# Side-chain substitutions in a minibinder against a Spo0E family phosphatase

The target is an aspartyl-phosphate phosphatase of the Spo0E family, from Bacillaceae.

Target sequence: MVLGTVSALQETIDEFRQSMYELAKKKGISDPRVIKISQQLDGKIIMLQKIIYHSQSLSTAKTLYYDEQD

Starting binder sequence: GINVFFVPHKGKPVVIITITEGDNVTIFAKTFDSETDAGKTRIKLSLFADDILKGLASYEELGKMIKNFTPISKEELKKLI

Computed backbone of the complex, before any changes:
Amino acid sequence: MVLGTVSALQETIDEFRQSMYELAKKKGISDPRVIKISQQLDGKIIMLQKIIYHSQSLSTAKTLYYDEQD
Amino acid sequence: GINVFFVPHKGKPVVIITITEGDNVTIFAKTFDSETDAGKTRIKLSLFADDILKGLASYEELGKMIKNFTPISKEELKKLI
């Protein structure tokens, strides 16, 4: 469940990064739209990091209690 | 994969870069005095990361770009986000 969410979010991040890359090559890194995309990316990447941290905590807990599968 | 992002911490912008290769995760951070400088650096690093992924640049070159960043642990990253 959480791992599928991470993959989908990563794909979205990759799409936004490609858009920023293309625009920055054309307009430069100071262009307001490049800056706007970078701010949107920051929010998505922070979300990704929080999910990974929570997933790692769940994975650690599951490792300790994996014999309790139900 | 390589992710670059900006977070505020203690009233200052912090640029963070995470480098994941398989099971290995490496994290670097640098605190800036200016949001403008942090924003420009964040964008420059993102563009360079994309160049690496496209085969147009190397991780060695990235290391030179972030030589003044500080390696941080996952625990330290958790405190920032």
């Amino acid at each position: 469940m959480v791992l599928g969410t991470v993959s989908a979010l990563q794909e979205t991040i990759d799409e936004f990064r490609q858009s920023m890359y293309e625009l920055a090559k054309k307009k430069g890194i100071s262009d307001p739209r490049v800056i706007k995309i970078s701010q949107q990316l920051d929010g998505k990447i922070i979300m990704l990091q929080k999910i990974i941290y929570h997933s790692q905590s769940l994975s650690t807990a599951k490792t300790l209690y994996y014999d309790e599968q139900d | 994969g390589i992710n670059v992002f900006f977070v505020p911490h203690k009233g200052k912008p912090v640029v963070i870069i995470t480098i994941t290769e398989g099971d290995n995760v490496t994290i670097f951070a640098k605190t800036f005095d200016s949001e403008t400088d942090a924003g420009k650096t964040r964008i420059k690093l993102s563009l360079f990361a994309d160049d690496i992924l496209k085969g147009l640049a190397s991780y060695e070159e990235l290391g030179k770009m972030i030589k003044n960043f500080t390696p941080i642990s996952k625990e330290e990253l958790k405190k920032l986000i």

All structures and binding outcomes here come from computation, and none from experiment.

## Round 1: Asp50Thr

Asp50Thr, in the binder's first helix, is predicted to be advantageous relative to the starting design. The aspartate forms a salt bridge with target Arg17 and rests against target Tyr21. Threonine keeps the tyrosine contact but gives up the charge pair. Meanwhile, binder Asn3 gains a hydrogen bond to Arg17, and binder Asp51 settles against Tyr21. These neighbouring gains may outweigh the lost salt bridge. The variant becomes the working design.

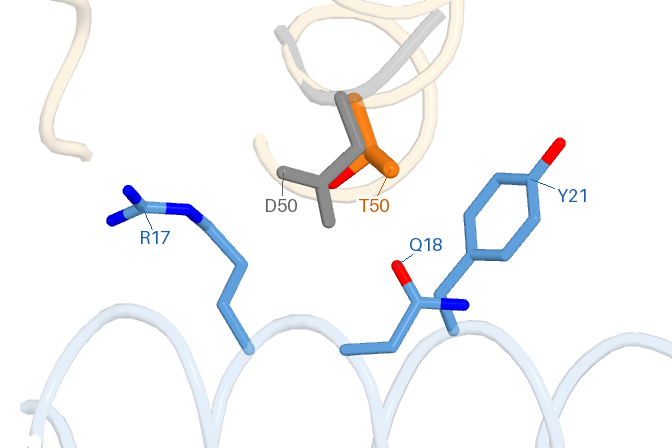
Asp50Thr with target Arg17, Gln18 and Tyr21, showing the old side chain in gray, the new one in orange and the target's residues in blue. Each close-up shows one of several predicted models, with close polar atoms joined by dashes; the description keeps to bonds found in a majority of the models.

## Round 2: Leu47Val/Lys74Glu

The pair Leu47Val/Lys74Glu is predicted to be tolerated, ranking about level with the working design. In the binder's first helix, Leu47 lies against target Met20, Tyr21 and Ala24, whereas the shorter valine reaches only Tyr21. In the third helix, position 74 trades a glancing contact with target Gln56 for one with target Tyr53, which binder Ile81 now also meets. With no net benefit, neither substitution is kept.

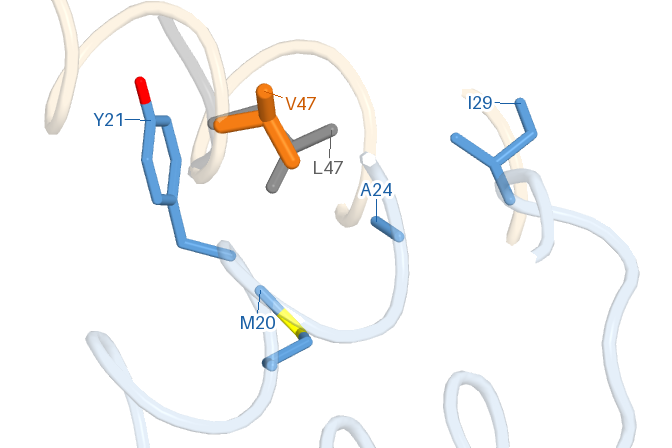
Leu47Val beside target Met20, Tyr21, Ala24 and Ile29.

## Round 3: Leu47Gln/Ile81Trp

Together, Leu47Gln/Ile81Trp are predicted to be severely damaging. Glutamine brings a polar amide to a largely hydrophobic patch and loses target Met20, while binder Asp51 stops packing against target Tyr21. At the binder's C-terminus, tryptophan keeps the contacts of Ile81 with target Gln49 and Lys50 and adds target Ile46, but a backbone hydrogen bond to Lys50 disappears. Either substitution could be responsible, and both are dropped.

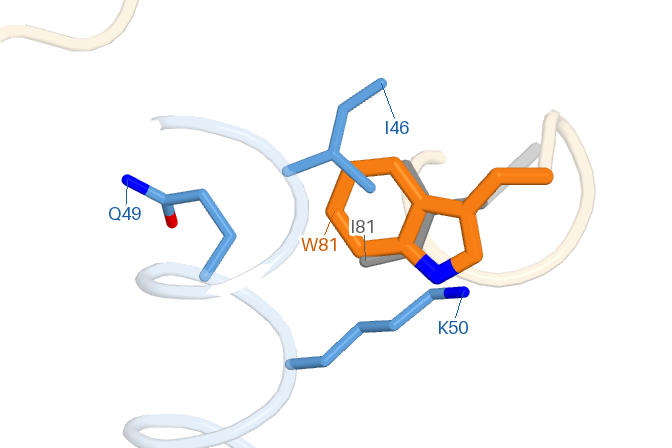
Ile81Trp with target Ile46, Gln49 and Lys50.

## Round 4: Gly39Arg/Leu53Glu

Gly39Arg/Leu53Glu, both in the binder's first helix, is predicted to be strongly advantageous. Neither original residue has a steady contact with the target. The new Arg39 lies along target Ile35 and Gln39, hydrogen bonds to target Ser38 and forms a salt bridge with target Asp42. The new Glu53 pairs with target Arg17, whose hydrogen bond passes from binder Asn3 to binder Thr50. Binder Ile43 also gains contact with target Met20.

Matching a target charge at two widely separated points on the helix plausibly explains the gain, though the credit cannot be divided between them. Both substitutions join Thr50 in the working design.

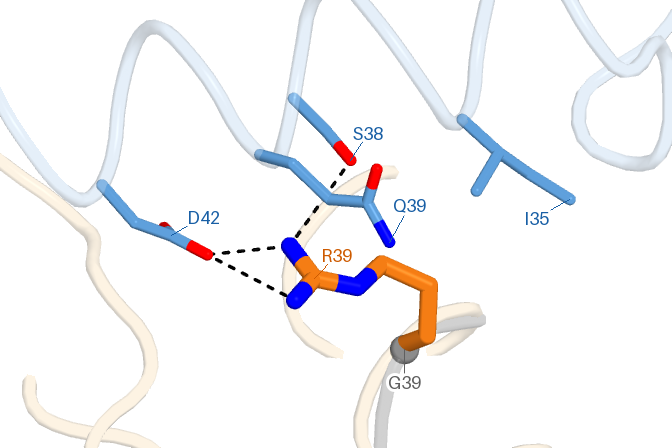
Gly39Arg with target Ile35, Ser38, Gln39 and Asp42.

## Round 5: Ile43Lys

On its own, Ile43Lys is predicted to be highly damaging. This isoleucine in the binder's first helix nestles among target Met20, Ile29, Val34, Ile35 and Ser38. Lysine finds a hydrogen bond to the backbone of Ile29 but loses Met20 and Val34. The binder also shifts, separating its Phe5 from target Gln49 and costing its Arg39 the contacts with Ile35 and Ser38. A charged group probably fits poorly in so hydrophobic a site, and Ile43 stays.

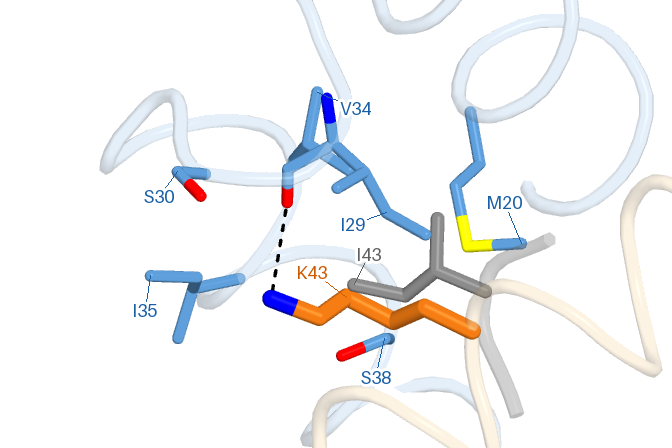
Ile43Lys among target Met20, Ile29, Ser30, Val34, Ile35 and Ser38.

## Round 6: Lys40Leu

Lys40Leu is predicted to be tolerated. From the binder's first helix, either side chain leans on target Ile29, which suggests that the lysine contributes through its hydrocarbon stem more than its charge. Leucine offers nothing extra, so the working design keeps Lys40.

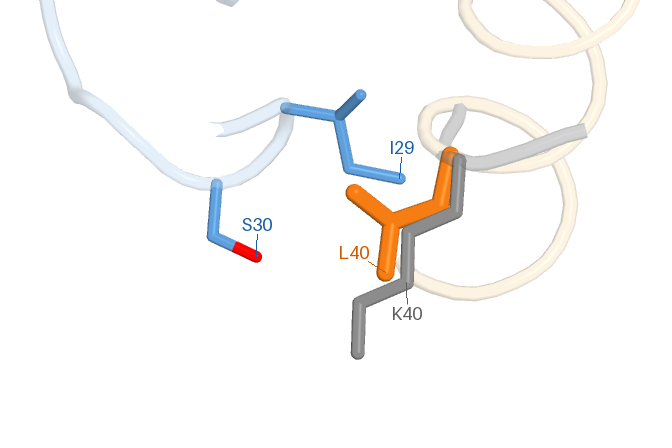
Lys40Leu next to target Ile29 and Ser30.

## Round 7: Leu47Ile/Lys78Ala

The prediction for Leu47Ile/Lys78Ala is that the pair is tolerated. Isoleucine holds on to target Tyr21 and Ala24 but loses target Met20. In the binder's third helix, Lys78 has no lasting contact in the working design, while alanine touches target Tyr53. As in round 2, another aliphatic residue seems acceptable at position 47, although its partner substitution could mask a cost. Neither is carried forward.

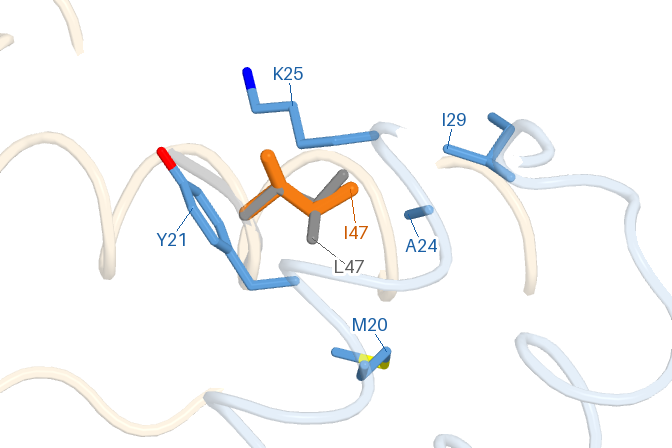
Leu47Ile with target Met20, Tyr21, Ala24, Lys25 and Ile29.

## Round 8: Lys78Asp

Reversing a charge with Lys78Asp is predicted to be tolerated. Unlike the lysine, aspartate both touches target Tyr53 and hydrogen bonds to it. The added contacts bring no clear benefit, perhaps because a hydrogen bond at the edge of an interface merely replaces one to water. Lys78 remains.

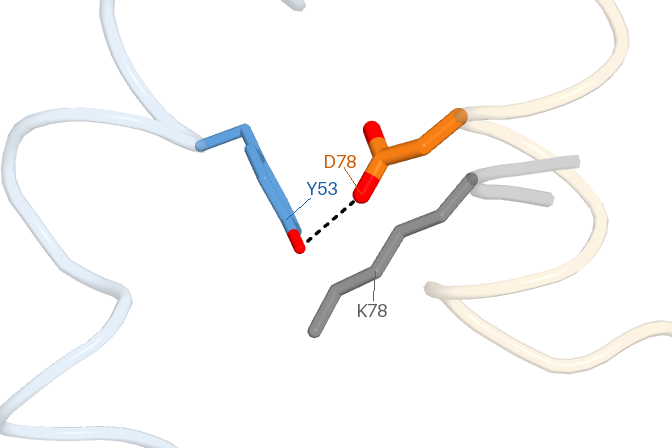
Lys78Asp beside target Tyr53.

## Round 9: Leu47Phe

Leu47Phe is predicted to be very damaging. Phenylalanine retains the leucine's contacts with target Met20, Tyr21 and Ala24 and even reaches target Ile29, while binder Asp51 loses its packing against Tyr21, as it does in round 3. The contacts alone hardly explain so large a penalty. One possibility is that the rigid ring is too bulky for a site that accepts smaller aliphatic groups. The working design keeps Leu47.

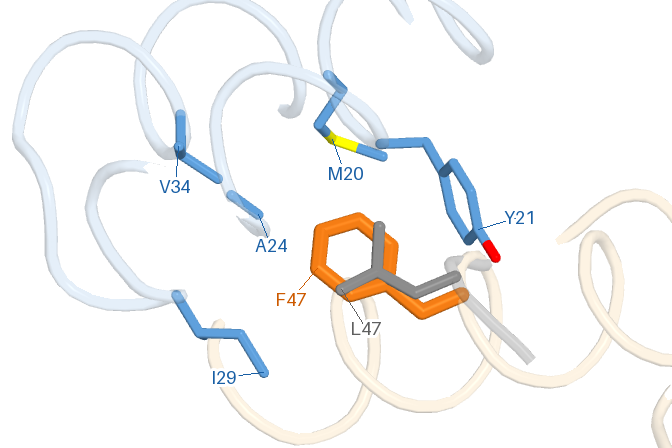
Leu47Phe among target Met20, Tyr21, Ala24, Ile29 and Val34.

## Round 10: Lys78Trp

Introducing a large aromatic group with Lys78Trp is predicted to be tolerated. Tryptophan rests on target Lys50 and Tyr53, where the lysine has no steady partner. Since very different side chains fare alike here, binder position 78 appears to contribute little. The substitution is set aside.

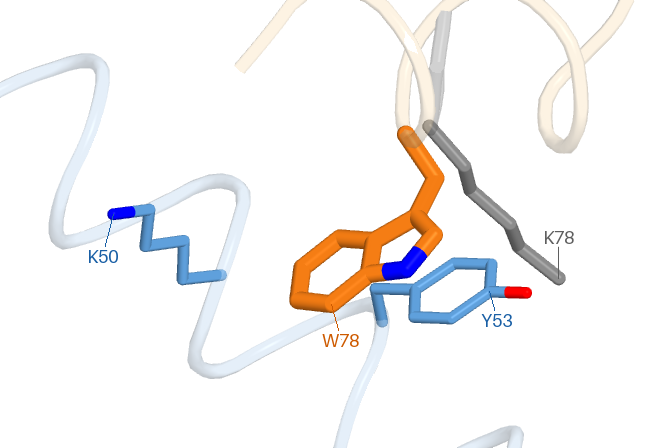
Lys78Trp with target Lys50 and Tyr53.

## Round 11: Thr50Ile

Thr50Ile is predicted to be tolerated, with no clear gain or loss. Isoleucine preserves the contact with target Tyr21 and replaces the threonine's hydrogen bond to target Arg17 with packing against that residue. Both side chains are beta-branched, so shape may matter more here than the hydroxyl group. Thr50 is retained.

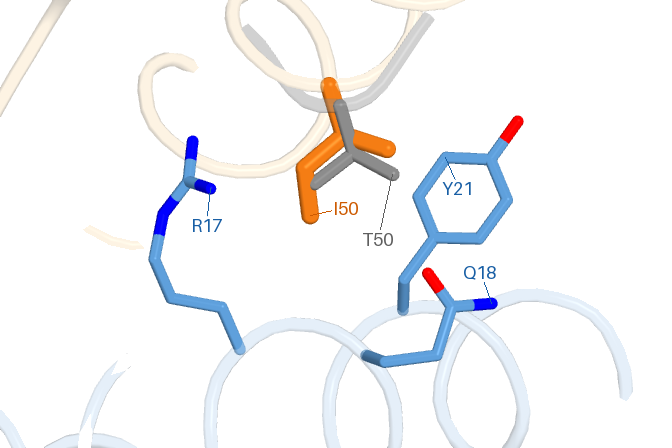
Thr50Ile near target Arg17, Gln18 and Tyr21.

## Round 12: Phe6Arg

In the binder's first strand, Phe6Arg is predicted to be tolerated. The backbone hydrogen bond from this position to target Asp42 survives, and the arginine adds a salt bridge to the same residue. However, binder Arg39 loses its own bridge to Asp42, along with its contacts to target Ser38 and Gln39. The two arginines seem to compete for one carboxylate, so that gain and loss cancel. Phe6 stays in place.

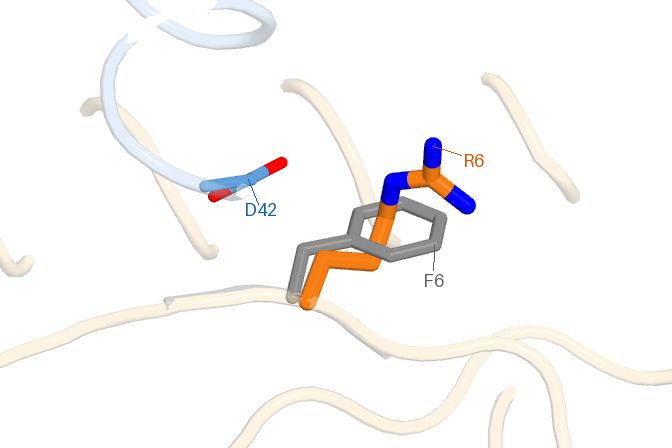
Phe6Arg with target Asp42.

## Round 13: Val4Ile

The conservative substitution Val4Ile is predicted to be tolerated. Both residues only graze target Asp42 and Ile45 from the binder's first strand, so the extra carbon finds little to engage. Binder Arg42 loses its packing against target Ser38 without evident cost. The working design is unchanged.

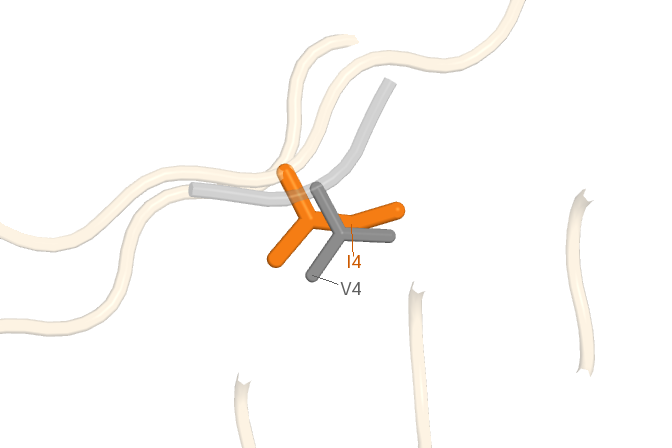
Val4Ile, with no target residue near enough to be drawn.

## Round 14: Asn3Ser/Ile81Tyr

Asn3Ser/Ile81Tyr, which alters both ends of the binder, is predicted to be tolerated. Asn3 sits against target Ile45, while the shorter serine only brushes it and target Gln49. Tyrosine at position 81 keeps target Gln49 and Lys50 and adds target Ile46, but loses the backbone hydrogen bond to Lys50. Binder Arg42 also parts from target Ser38.

The tyrosine's contacts match those of tryptophan in round 3, which hints, without proving it, that Leu47Gln is the greater problem in that pair. The working design keeps Asn3 and Ile81.

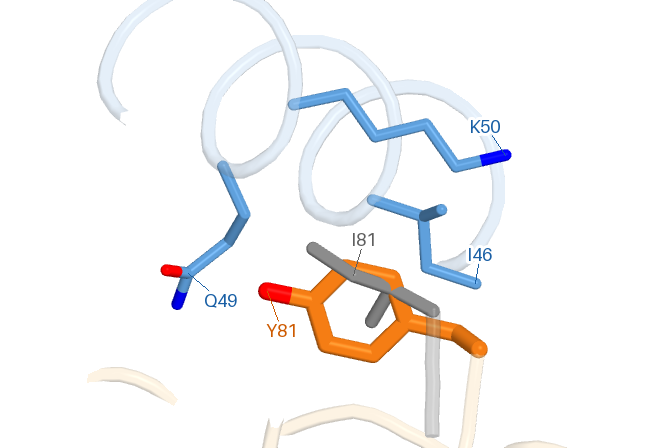
Ile81Tyr with target Ile46, Gln49 and Lys50.

## Round 15: Lys54Met

Removing a charge with Lys54Met is predicted to be tolerated. At this position in the binder's first helix, lysine and methionine both lie against target Tyr21. A long, flexible chain seems sufficient, with or without an amino group. Lys54 is kept.

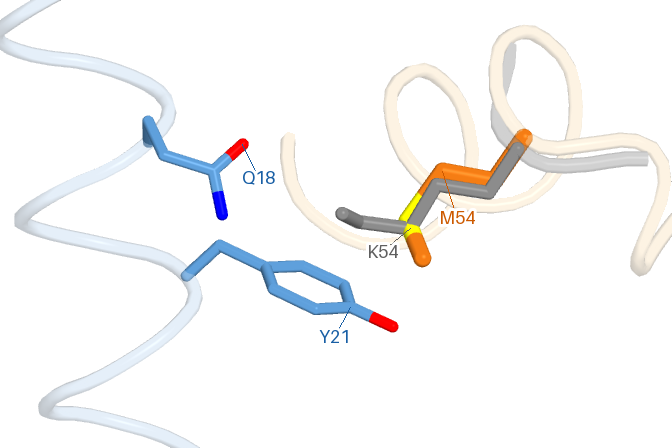
Lys54Met beside target Gln18 and Tyr21.

## Round 16: Arg39Leu/Arg42Trp

Arg39Leu/Arg42Trp is predicted to be severely damaging. Both arginines, a turn apart in the binder's first helix, form salt bridges with target Asp42. Leucine at 39 keeps only target Ile35, while tryptophan at 42 spreads over target Met20, Ser38, Leu41 and Asp42. Elsewhere, binder Phe5 loses Asp42, binder Ile43 loses Ile35, and binder Thr50 loses its hydrogen bond to target Arg17.

A likely cause is that the target's carboxylate is now covered without a countercharge, though neither substitution can be blamed alone. Both arginines stay.

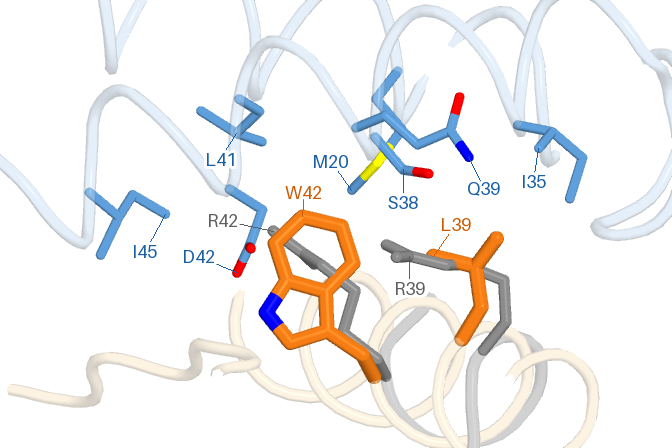
Arg39Leu/Arg42Trp with target Met20, Ile35, Ser38, Gln39, Leu41, Asp42 and Ile45.

## Round 17: Leu56Ile

Leu56Ile, in a binder loop, is predicted to be tolerated. Either isomer only skims target Tyr21, so moving the branch point presumably changes little at the interface. The substitution is not adopted.

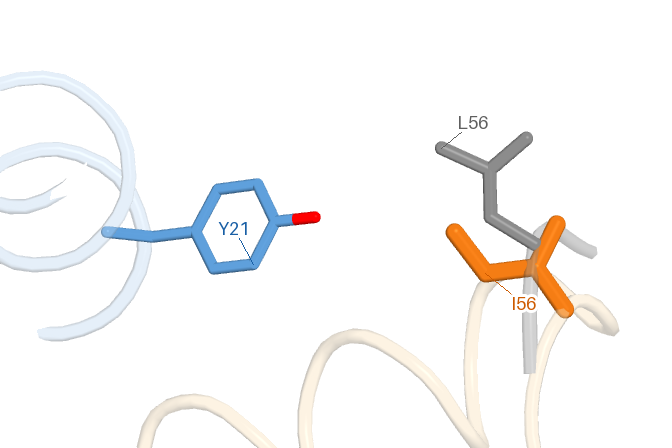
Leu56Ile near target Tyr21.

## Round 18: Lys40Arg

Exchanging one basic residue for another, Lys40Arg, is predicted to be tolerated. Arginine rests on target Ile29 just as lysine and leucine do, consistent with a contact that needs only a stretch of hydrocarbon. The working design retains Lys40.

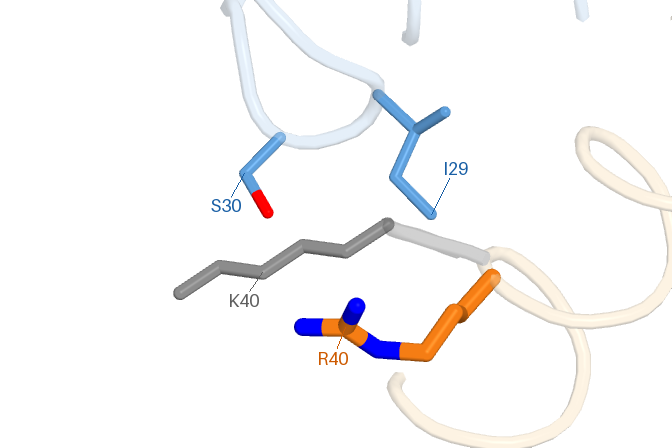
Lys40Arg next to target Ile29 and Ser30.

## The best design and what the target wants

The best design in the series is the working design from round 4, carrying Gly39Arg/Asp50Thr/Leu53Glu. It is predicted to be far better than the start, and its interface is modelled with confidence.

Final binder sequence: GINVFFVPHKGKPVVIITITEGDNVTIFAKTFDSETDARKTRIKLSLFATDIEKGLASYEELGKMIKNFTPISKEELKKLI

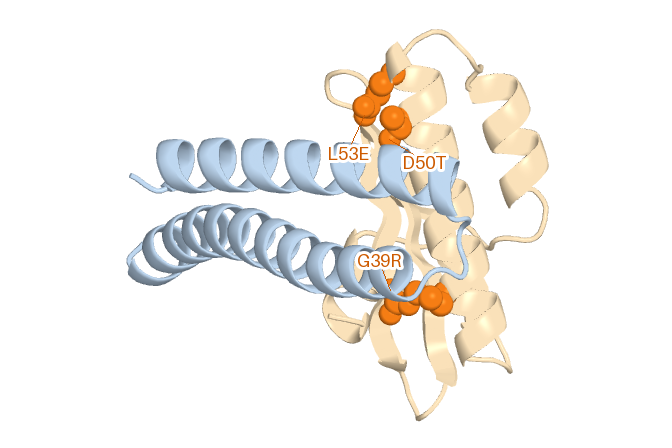
The whole final complex, with the target in pale blue, the binder in pale orange and the side chains of Gly39Arg/Asp50Thr/Leu53Glu as orange spheres.

The predictions favor a binder helix with an aliphatic centre flanked by complementary charges. At the centre, binder Ile43 fills the patch around target Met20, Ile29, Val34 and Ile35, and binder Leu47 covers target Met20, Tyr21 and Ala24. Valine and isoleucine also appear acceptable at 47. On one side, binder Arg39 and Arg42 supply positive charge to target Asp42. On the other, binder Glu53 supplies negative charge to target Arg17, with threonine or isoleucine at binder position 50 touching both Arg17 and Tyr21.

The modelled interface also includes backbone hydrogen bonds from binder Ile2 and Phe6, hydrophobic packing of binder Phe5 and Val7 around target Ile46, a hydrogen bond from binder Asp51 to target Tyr21, and binder Ile81 against target Gln49 and Lys50. No round isolates the value of these contacts. Binder positions 4, 40, 54, 56 and 78 accept the substitutions tried without improving.

The predictions argue against lysine at binder position 43, phenylalanine and possibly glutamine at 47, and replacing both arginines at 39 and 42 with hydrophobic residues. They give no clear reward for a third arginine near target Asp42 or for extra contacts with target Tyr53. What they favor is a well-fitted hydrophobic centre and an oppositely charged partner for both target Arg17 and target Asp42.